# Fitting a minibinder to ribose-5-phosphate isomerase

A surface that mixes charged and oily groups poses an awkward problem: a binder must cover the oily parts without leaving nearby charges stripped of water and unpaired. This site on ribose-5-phosphate isomerase, from Bacteria candidate phyla, was such a surface, with glutamates and lysines beside leucine and phenylalanine side chains.

Target sequence: MIYIASDHGGFELKEKIIGFLEHKGILVSNKGPFTYDLNDDYPDYVAPVISKMREDPGSKAIFLCRNGVGVSVLANKFKGIRAALSWNTEHARSSRNDDDSNVLALPSDHLSEEQAFNIVAAWLDTPFSNEERHIRRLEKVKNLEKSAHG

Starting binder, 94 residues: MNLEGLTEEQKEAVKIGLEKVKEFDKKNKENIEVVEYFIGPLLGEDDKPIPNGWKVTFFTKNKKTGKYYIYRVHLKDEELLKTSKIEFTPPLLQ

Predicted complex (target, then binder):
């Protein structure tokens, strides 16, 4: 499953990204917000998606806020989440190819619709490389996650 | 609108969806040009298809203003659950 969520800062771009994916025949699970709410906070939408992802192996999520930093910081606090804050297609591709990113964070204030659509498409279309050096680095990250949490 | 390839249930959902769009945006109903549409299963909280639940998205152009809008309709058993409208700038894929 591909999940998508935001706060108010990413709401409009989120709805357009859903439309873009639907136009490409890609099903996406919208986890909110469903209406614009200037007073909402992204953790309320992002944390439930991460819980769903834990129950859905191989799932991906797209999170949006104004600068993308908040949603990426939050997502990366959870074991097994590799969130990439991407601002162009090449970066998004490399986050998949090199780092097996399973979360794409988008800075809504800094992207046009066209840029966001190209980033999302590149991210979804790029497989992980499975190269030894990439696997080795990810295993080191995974081992540090285990020792860092109480 | 080309409905080829849809099941009868899906064709009905698309037709009802467009009627609901026109009811929702009555002032513009005569100016809605459907450029393309998409239909997919409406998902429950468990992300499984809701029986006879449909999400219908209409990519439209307003014939009077030339502006583009996405209308989205959620239906269950041919009953309206939700309608939304958002203006968009045509992407490279439009």
């Amino acid at each position: 499953m591909i999940y998508i969520a935001s706060d108010h800062g990413g709401f409009e771009l989120k709805e357009k990204i859903i439309g873009f994916l639907e136009h490409k025949g890609i099903l996406v699970s919208n986890k909110g917000p469903f209406t614009y709410d200037l007073n909402d906070d992204y953790p309320d939408y992002v944390a439930p998606v991460i819980s769903k992802m834990r129950e859905d192996p191989g799932s991906k999520a797209i999170f949006l806020c104004r600068n993308g930093v908040g949603v990426s910081v939050l997502a990366n606090k959870f074991k097994g989440i590799r969130a990439a804050l991407s601002w162009n297609t090449e970066h998004a591709r490399s986050s998949r190819n090199d780092d097996d990113s399973n979360v794409l964070a988008l800075p809504s204030d800094h992207l046009s619709e066209e840029q966001a659509f190209n980033i999302v498409a590149a991210w979804l279309d790029t497989p992980f490389s499975n190269e030894e050096r990439h696997i080795r680095r990810l295993e080191k990250v995974k081992n540090l996650e285990k020792s860092a949490h109480g | 609108m080309n409905l080829e390839g849809l099941t009868e249930e899906q064709k009905e959902a698309v037709k009802i969806g467009l009627e609901k769009v026109k009811e929702f945006d009555k002032k513009n109903k005569e100016n809605i040009e459907v450029v393309e549409y998409f239909i997919g299963p409406l998902l429950g909280e468990d992300d499984k298809p809701i029986p006879n639940g449909w999400k219908v998205t209409f990519f439209t152009k307003n014939k009077k203003t030339g502006k583009y809008y996405i209308y989205r309709v959620h239906l269950k058993d041919e009953e309206l659950l939700k309608t939304s409208k958002i203006e968009f700038t045509p992407p490279l894929l439009q």

All structures were modelled, and all effects on binding were computed from them rather than measured. Each mutant was built on the parent sequence, the best design up to that point, and compared with it.

## 1. D47→T/I70→R/E87→R

Computed binding fell sharply with D47→T/I70→R/E87→R. The binder's loop residue D47 had hydrogen-bonded to target S29 and formed salt bridges with target K31 and K52, while strand residues I70 and E87 only grazed the target. The mutant could not be placed reliably, so the loss of those charge pairs was only a possible cause.

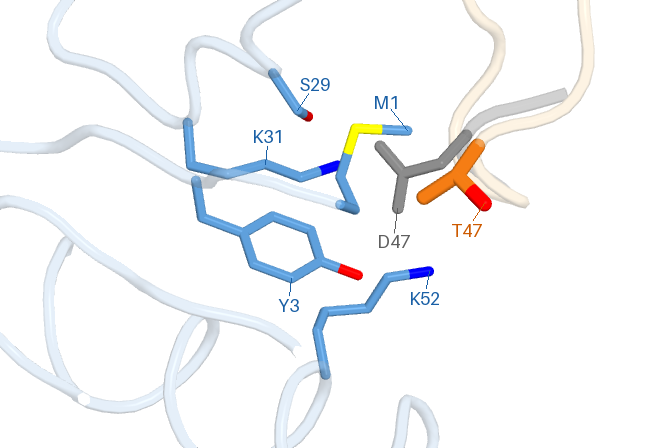
D47→T overlaid on the parent's pose near target S29, K31 and K52, with the old side chain gray, the new one orange and target residues blue. Each close-up shows one of several predicted models, with close polar atoms joined by dashes; the text goes by what most predictions agree on, which may be fewer bonds.

## 2. F38→R

F38→R came out ahead in the prediction and became the parent sequence. On the binder's first strand, phenylalanine had rested against target E22. Arginine kept that contact and also reached target H23, hydrogen-bonding to its backbone, which may explain the gain.

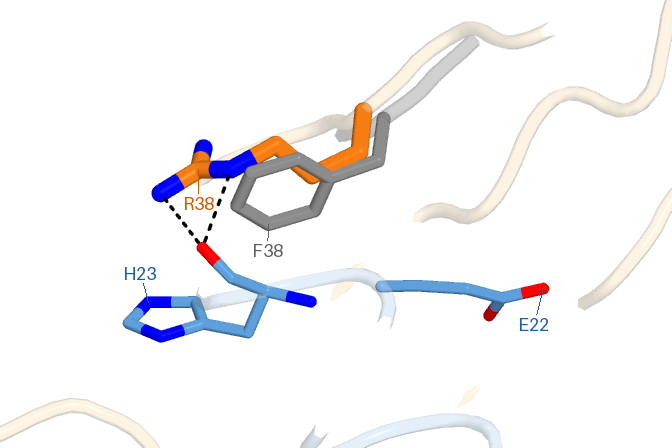
F38→R beside target E22 and H23.

## 3. K55→R/K82→Q/P91→A

Computed binding went up with K55→R/K82→Q/P91→A, and all three were kept. On the second strand, R55 preserved lysine's salt bridge to target E22. On the fourth, Q82 gave up a hydrogen bond to the backbone of target F34, while loop residue A91 gained contact with target E114. This mutant alone could not apportion the credit.

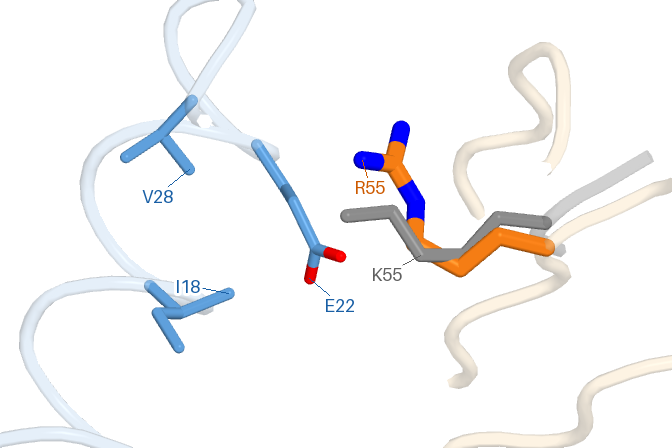
K55→R with target I18, E22 and V28.

## 4. R38→F

The reversion R38→F left computed binding about level, and the parent sequence kept arginine. Phenylalanine still lay against target E22 but no longer reached target H23, which the binder's E36 now leaned on. Arginine's extra hydrogen bond seemed dispensable in this background.

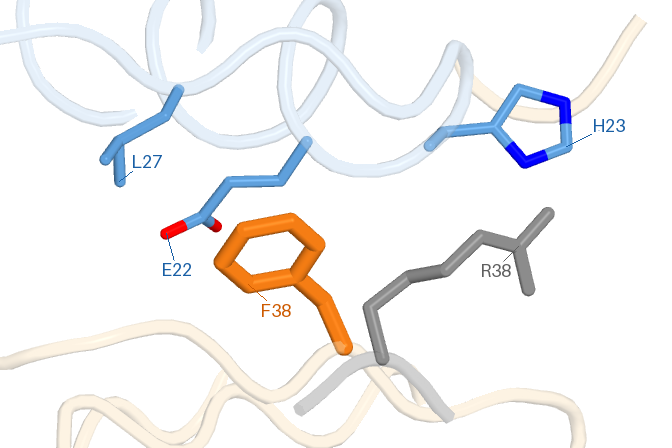
R38→F near target E22, H23 and L27.

## 5. R38→E/F88→N

R38→E/F88→N finished far behind in the prediction, with no dependable model of the complex. A carboxylate at binder position 38 might have been repelled by target E22. Loop residue F88 had only brushed target E113, but replacing it could have disturbed the binder's own structure.

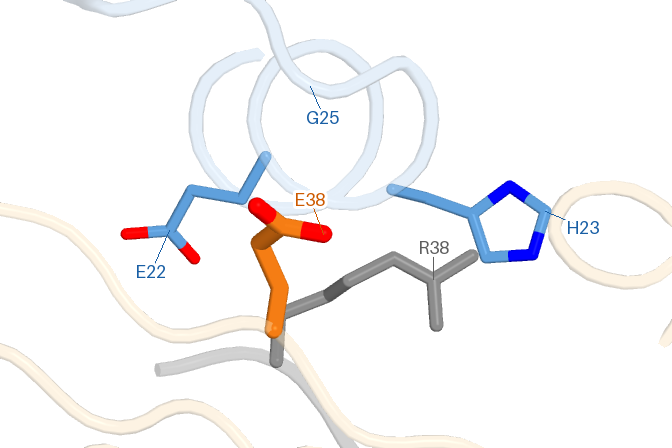
R38→E near target E22, H23 and G25.

## 6. Q82→I/F88→H

The prediction was essentially unchanged by Q82→I/F88→H, and neither mutation was kept. The binder's I82 settled against target F34, while H88 stayed at the fringe, near target K16 and E113. The added nonpolar contact brought no evident net benefit.

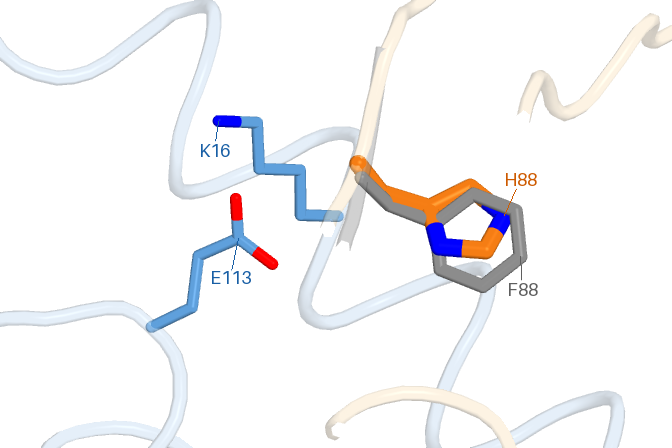
F88→H with target K16 and E113.

## 7. T89→H/L92→V

With T89→H/L92→V, both in the binder's last loop, computed binding went down. H89 kept a backbone hydrogen bond to target E113 but lost the one from threonine's hydroxyl. L92 had covered target G19, F20, H23 and F117; the shorter valine covered only the two rings, though its backbone bonded to target H23. Either loss could have mattered.

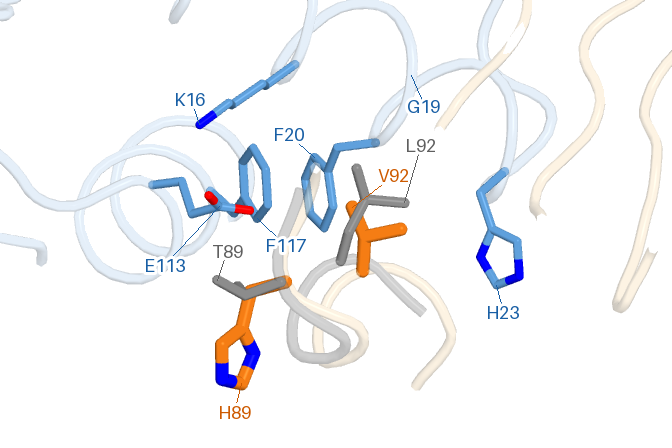
L92→V and T89→H among target G19, F20, H23, E113 and F117.

## 8. R38→F/S84→T

R38→F/S84→T moved ahead in the prediction, and both mutations entered the parent sequence. The binder's F38 lay against target E22 and L27. On the fourth strand, where serine had made no lasting contact, T84 met target E15, and the binder's H74 also gained contact with target F34. Since R38→F alone had been neutral, threonine's extra methyl group was the likelier source of the gain.

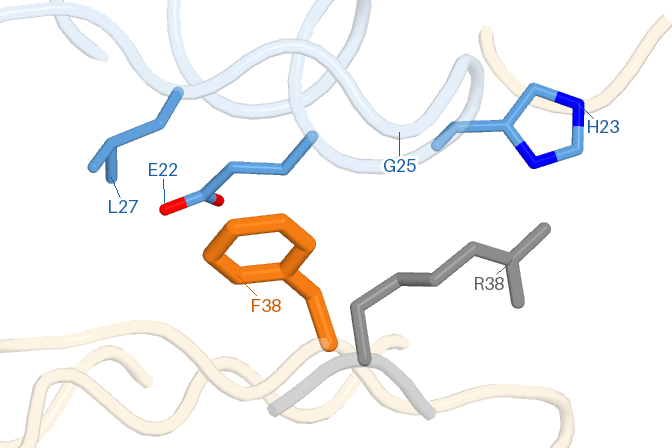
R38→F with target E22, H23, G25 and L27.

## 9. A13→L/T57→S/L92→F

A large drop in computed binding followed A13→L/T57→S/L92→F. On the second strand, S57 still hydrogen-bonded to target E22 but lost threonine's close fit against it. The binder's F92 retained target F20 and F117 while trading target K16 and G19 for H23. Helix position 13 made no lasting target contact, so any effect there was probably indirect.

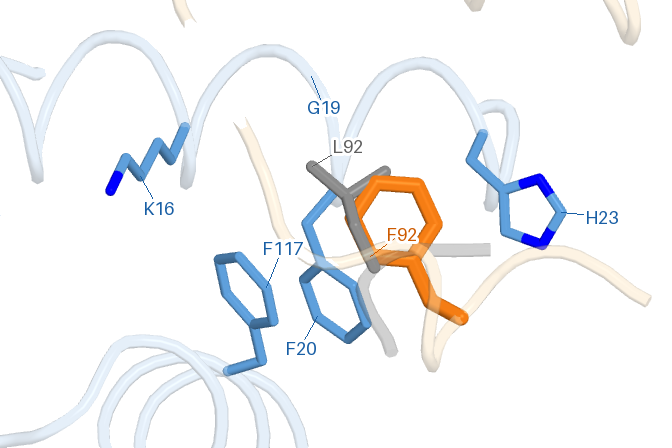
L92→F among target K16, G19, F20, H23 and F117.

## 10. E36→N/R55→Y/R72→Y

E36→N/R55→Y/R72→Y came out far behind in the prediction. On the first strand, N36 preserved the contacts with target H23. The tyrosines made hydrogen bonds but, being neutral, could not replace the salt bridges from R55 to target E22 and from third-strand R72 to target E15 and E22. Leaving those acids without positive partners was a plausible cause.

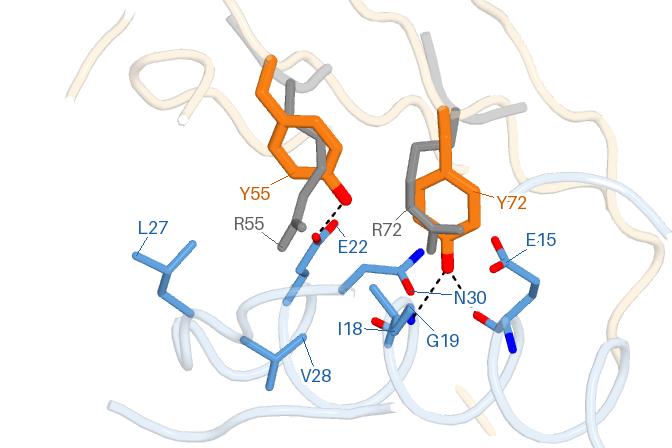
R72→Y and R55→Y around target E15, I18, G19 and E22.

## 11. F38→N/L43→W/R55→K

Computed binding dropped steeply for F38→N/L43→W/R55→K. The binder's N38 lost touch with target L27, and K55 lost arginine's hydrogen bond to the backbone of target V28. Loop residue L43 had spanned target M1, L27 and S29, whereas the bulkier tryptophan met only L27. All three mutations thus thinned the contacts along one stretch of the target.

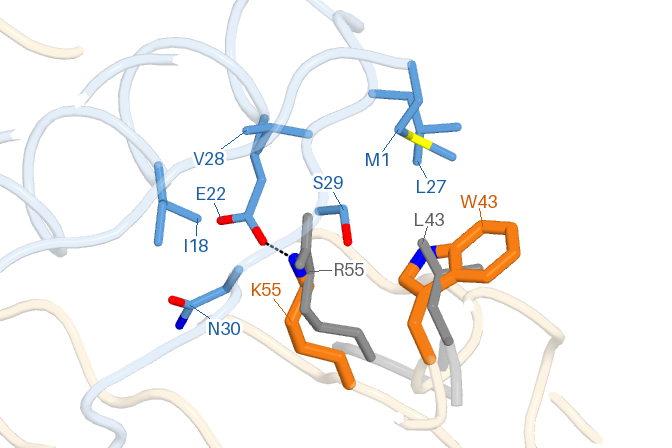
R55→K and L43→W near target M1, E22, L27, V28 and S29.

## 12. I86→L

I86→L fell behind in the prediction. This fourth-strand side chain shifted from target E15 and K16 to target E12 and E15. The binder's T84 and H74 also lost their contacts with target E15 and F34, respectively. As the two side chains are equal in size, the position of the branch probably mattered.

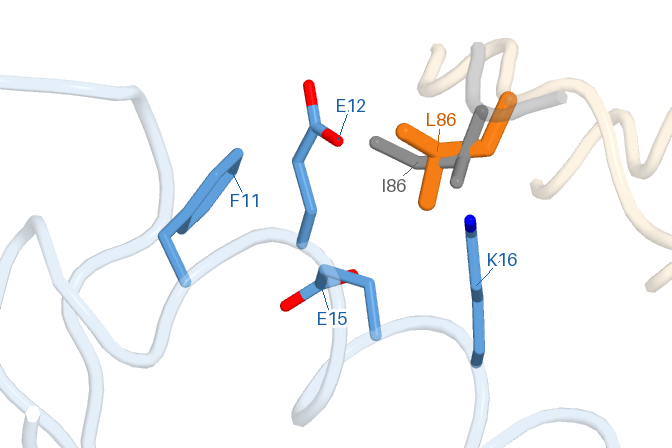
I86→L beside target F11, E12, E15 and K16.

## 13. D47→A/L92→D/L93→V

D47→A/L92→D/L93→V sent computed binding far down. The binder's A47 could neither hydrogen-bond to target S29 nor pair with target K31. D92 left the patch around target F20 and F117, as might be expected of a charge facing oily rings, and neighboring V93 lost hold of target H23. Two loops were affected, so no single mutation could be blamed.

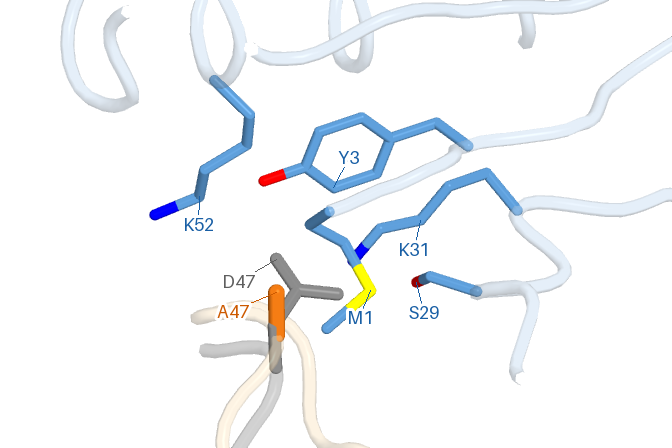
D47→A with target M1, Y3, S29, K31 and K52.

## 14. R55→K

On its own, R55→K lowered computed binding. Lysine kept the salt bridge to target E22 but not the hydrogen bond to the backbone of target V28, and the binder's F38, P41 and L43 all slipped off target L27. Arginine's broad guanidinium group apparently served two partners at once, so positive charge was only part of its value.

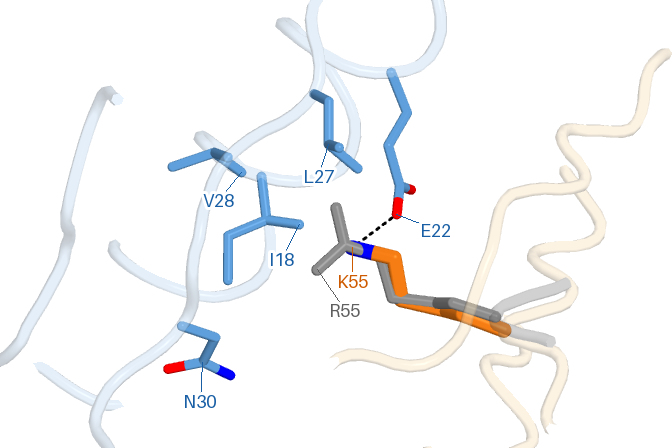
R55→K near target E22, L27 and V28.

## 15. R55→E/F59→R/E87→R

The prediction put R55→E/F59→R/E87→R far behind. The binder's E55 placed a negative charge beside target E22, probably turning attraction into repulsion. Second-strand R59 kept phenylalanine's contacts with target G19 and H23 and added a hydrogen bond to the former, while the backbone of R87 bonded to target K16. These additions evidently did not compensate.

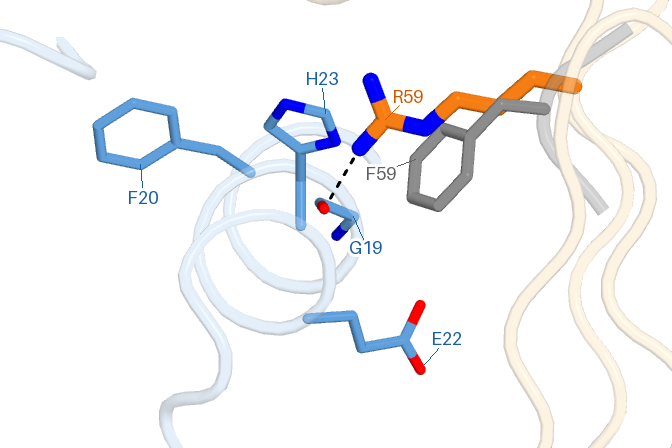
F59→R beside target G19, F20, E22 and H23.

## 16. T57→V/T89→S

Computed binding went down heavily with T57→V/T89→S. The binder's V57 still touched target E22 but had no hydroxyl to bond with it. S89 retained only its backbone hydrogen bond to target E113. One threonine had lost its hydroxyl and the other its methyl, and either change could have been costly.

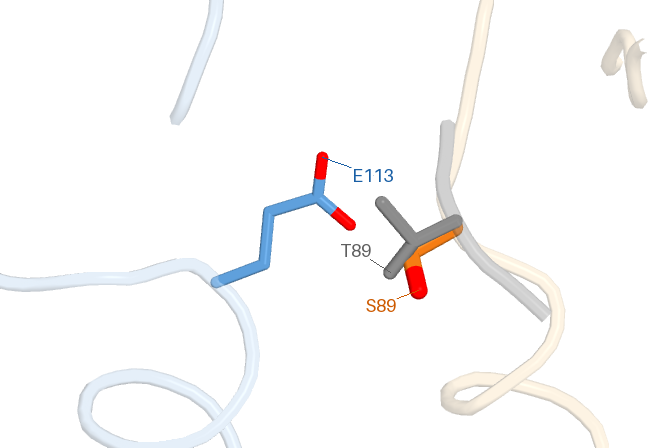
T89→S beside target E113.

## What this target wants from a binder

The best design was mutant 8, which carried K55→R/K82→Q/S84→T/P91→A relative to the start. It came out far ahead of the starting binder in the prediction, with a confidently modelled interface.

Final sequence: MNLEGLTEEQKEAVKIGLEKVKEFDKKNKENIEVVEYFIGPLLGEDDKPIPNGWRVTFFTKNKKTGKYYIYRVHLKDEELLQTTKIEFTPALLQ

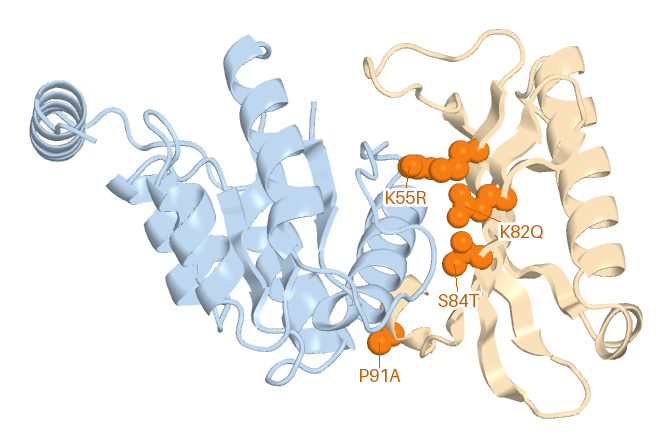
The final complex, with the target pale blue, the binder pale orange and the side chains that differ from the start as orange spheres.

The predictions favored a binder that surrounded target E22 with complementary partners: arginines at 55 and 72 and a threonine at 57. R55 also reached the backbone of target V28, and R72 paired with target E15. Toward the edges, they favored aspartate at binder position 47 for target S29 and K31, and threonine at 89 for target E113.

The preferred nonpolar contacts came from the binder's F38, P41 and L43 around target L27, its T84 and I86 against target E15, and its L92 over target F20 and F117. Binder position 38 also accepted arginine, and position 82 tolerated varied side chains.

The predictions argued against acids near target E22 or the phenylalanine patch, against removing salt bridges, and against assuming that similar side chains are interchangeable. That last lesson was clearest for arginine over lysine at binder position 55 and isoleucine over leucine at 86, each tested alone. Most other preferences were inferred from combined mutations and were less certain.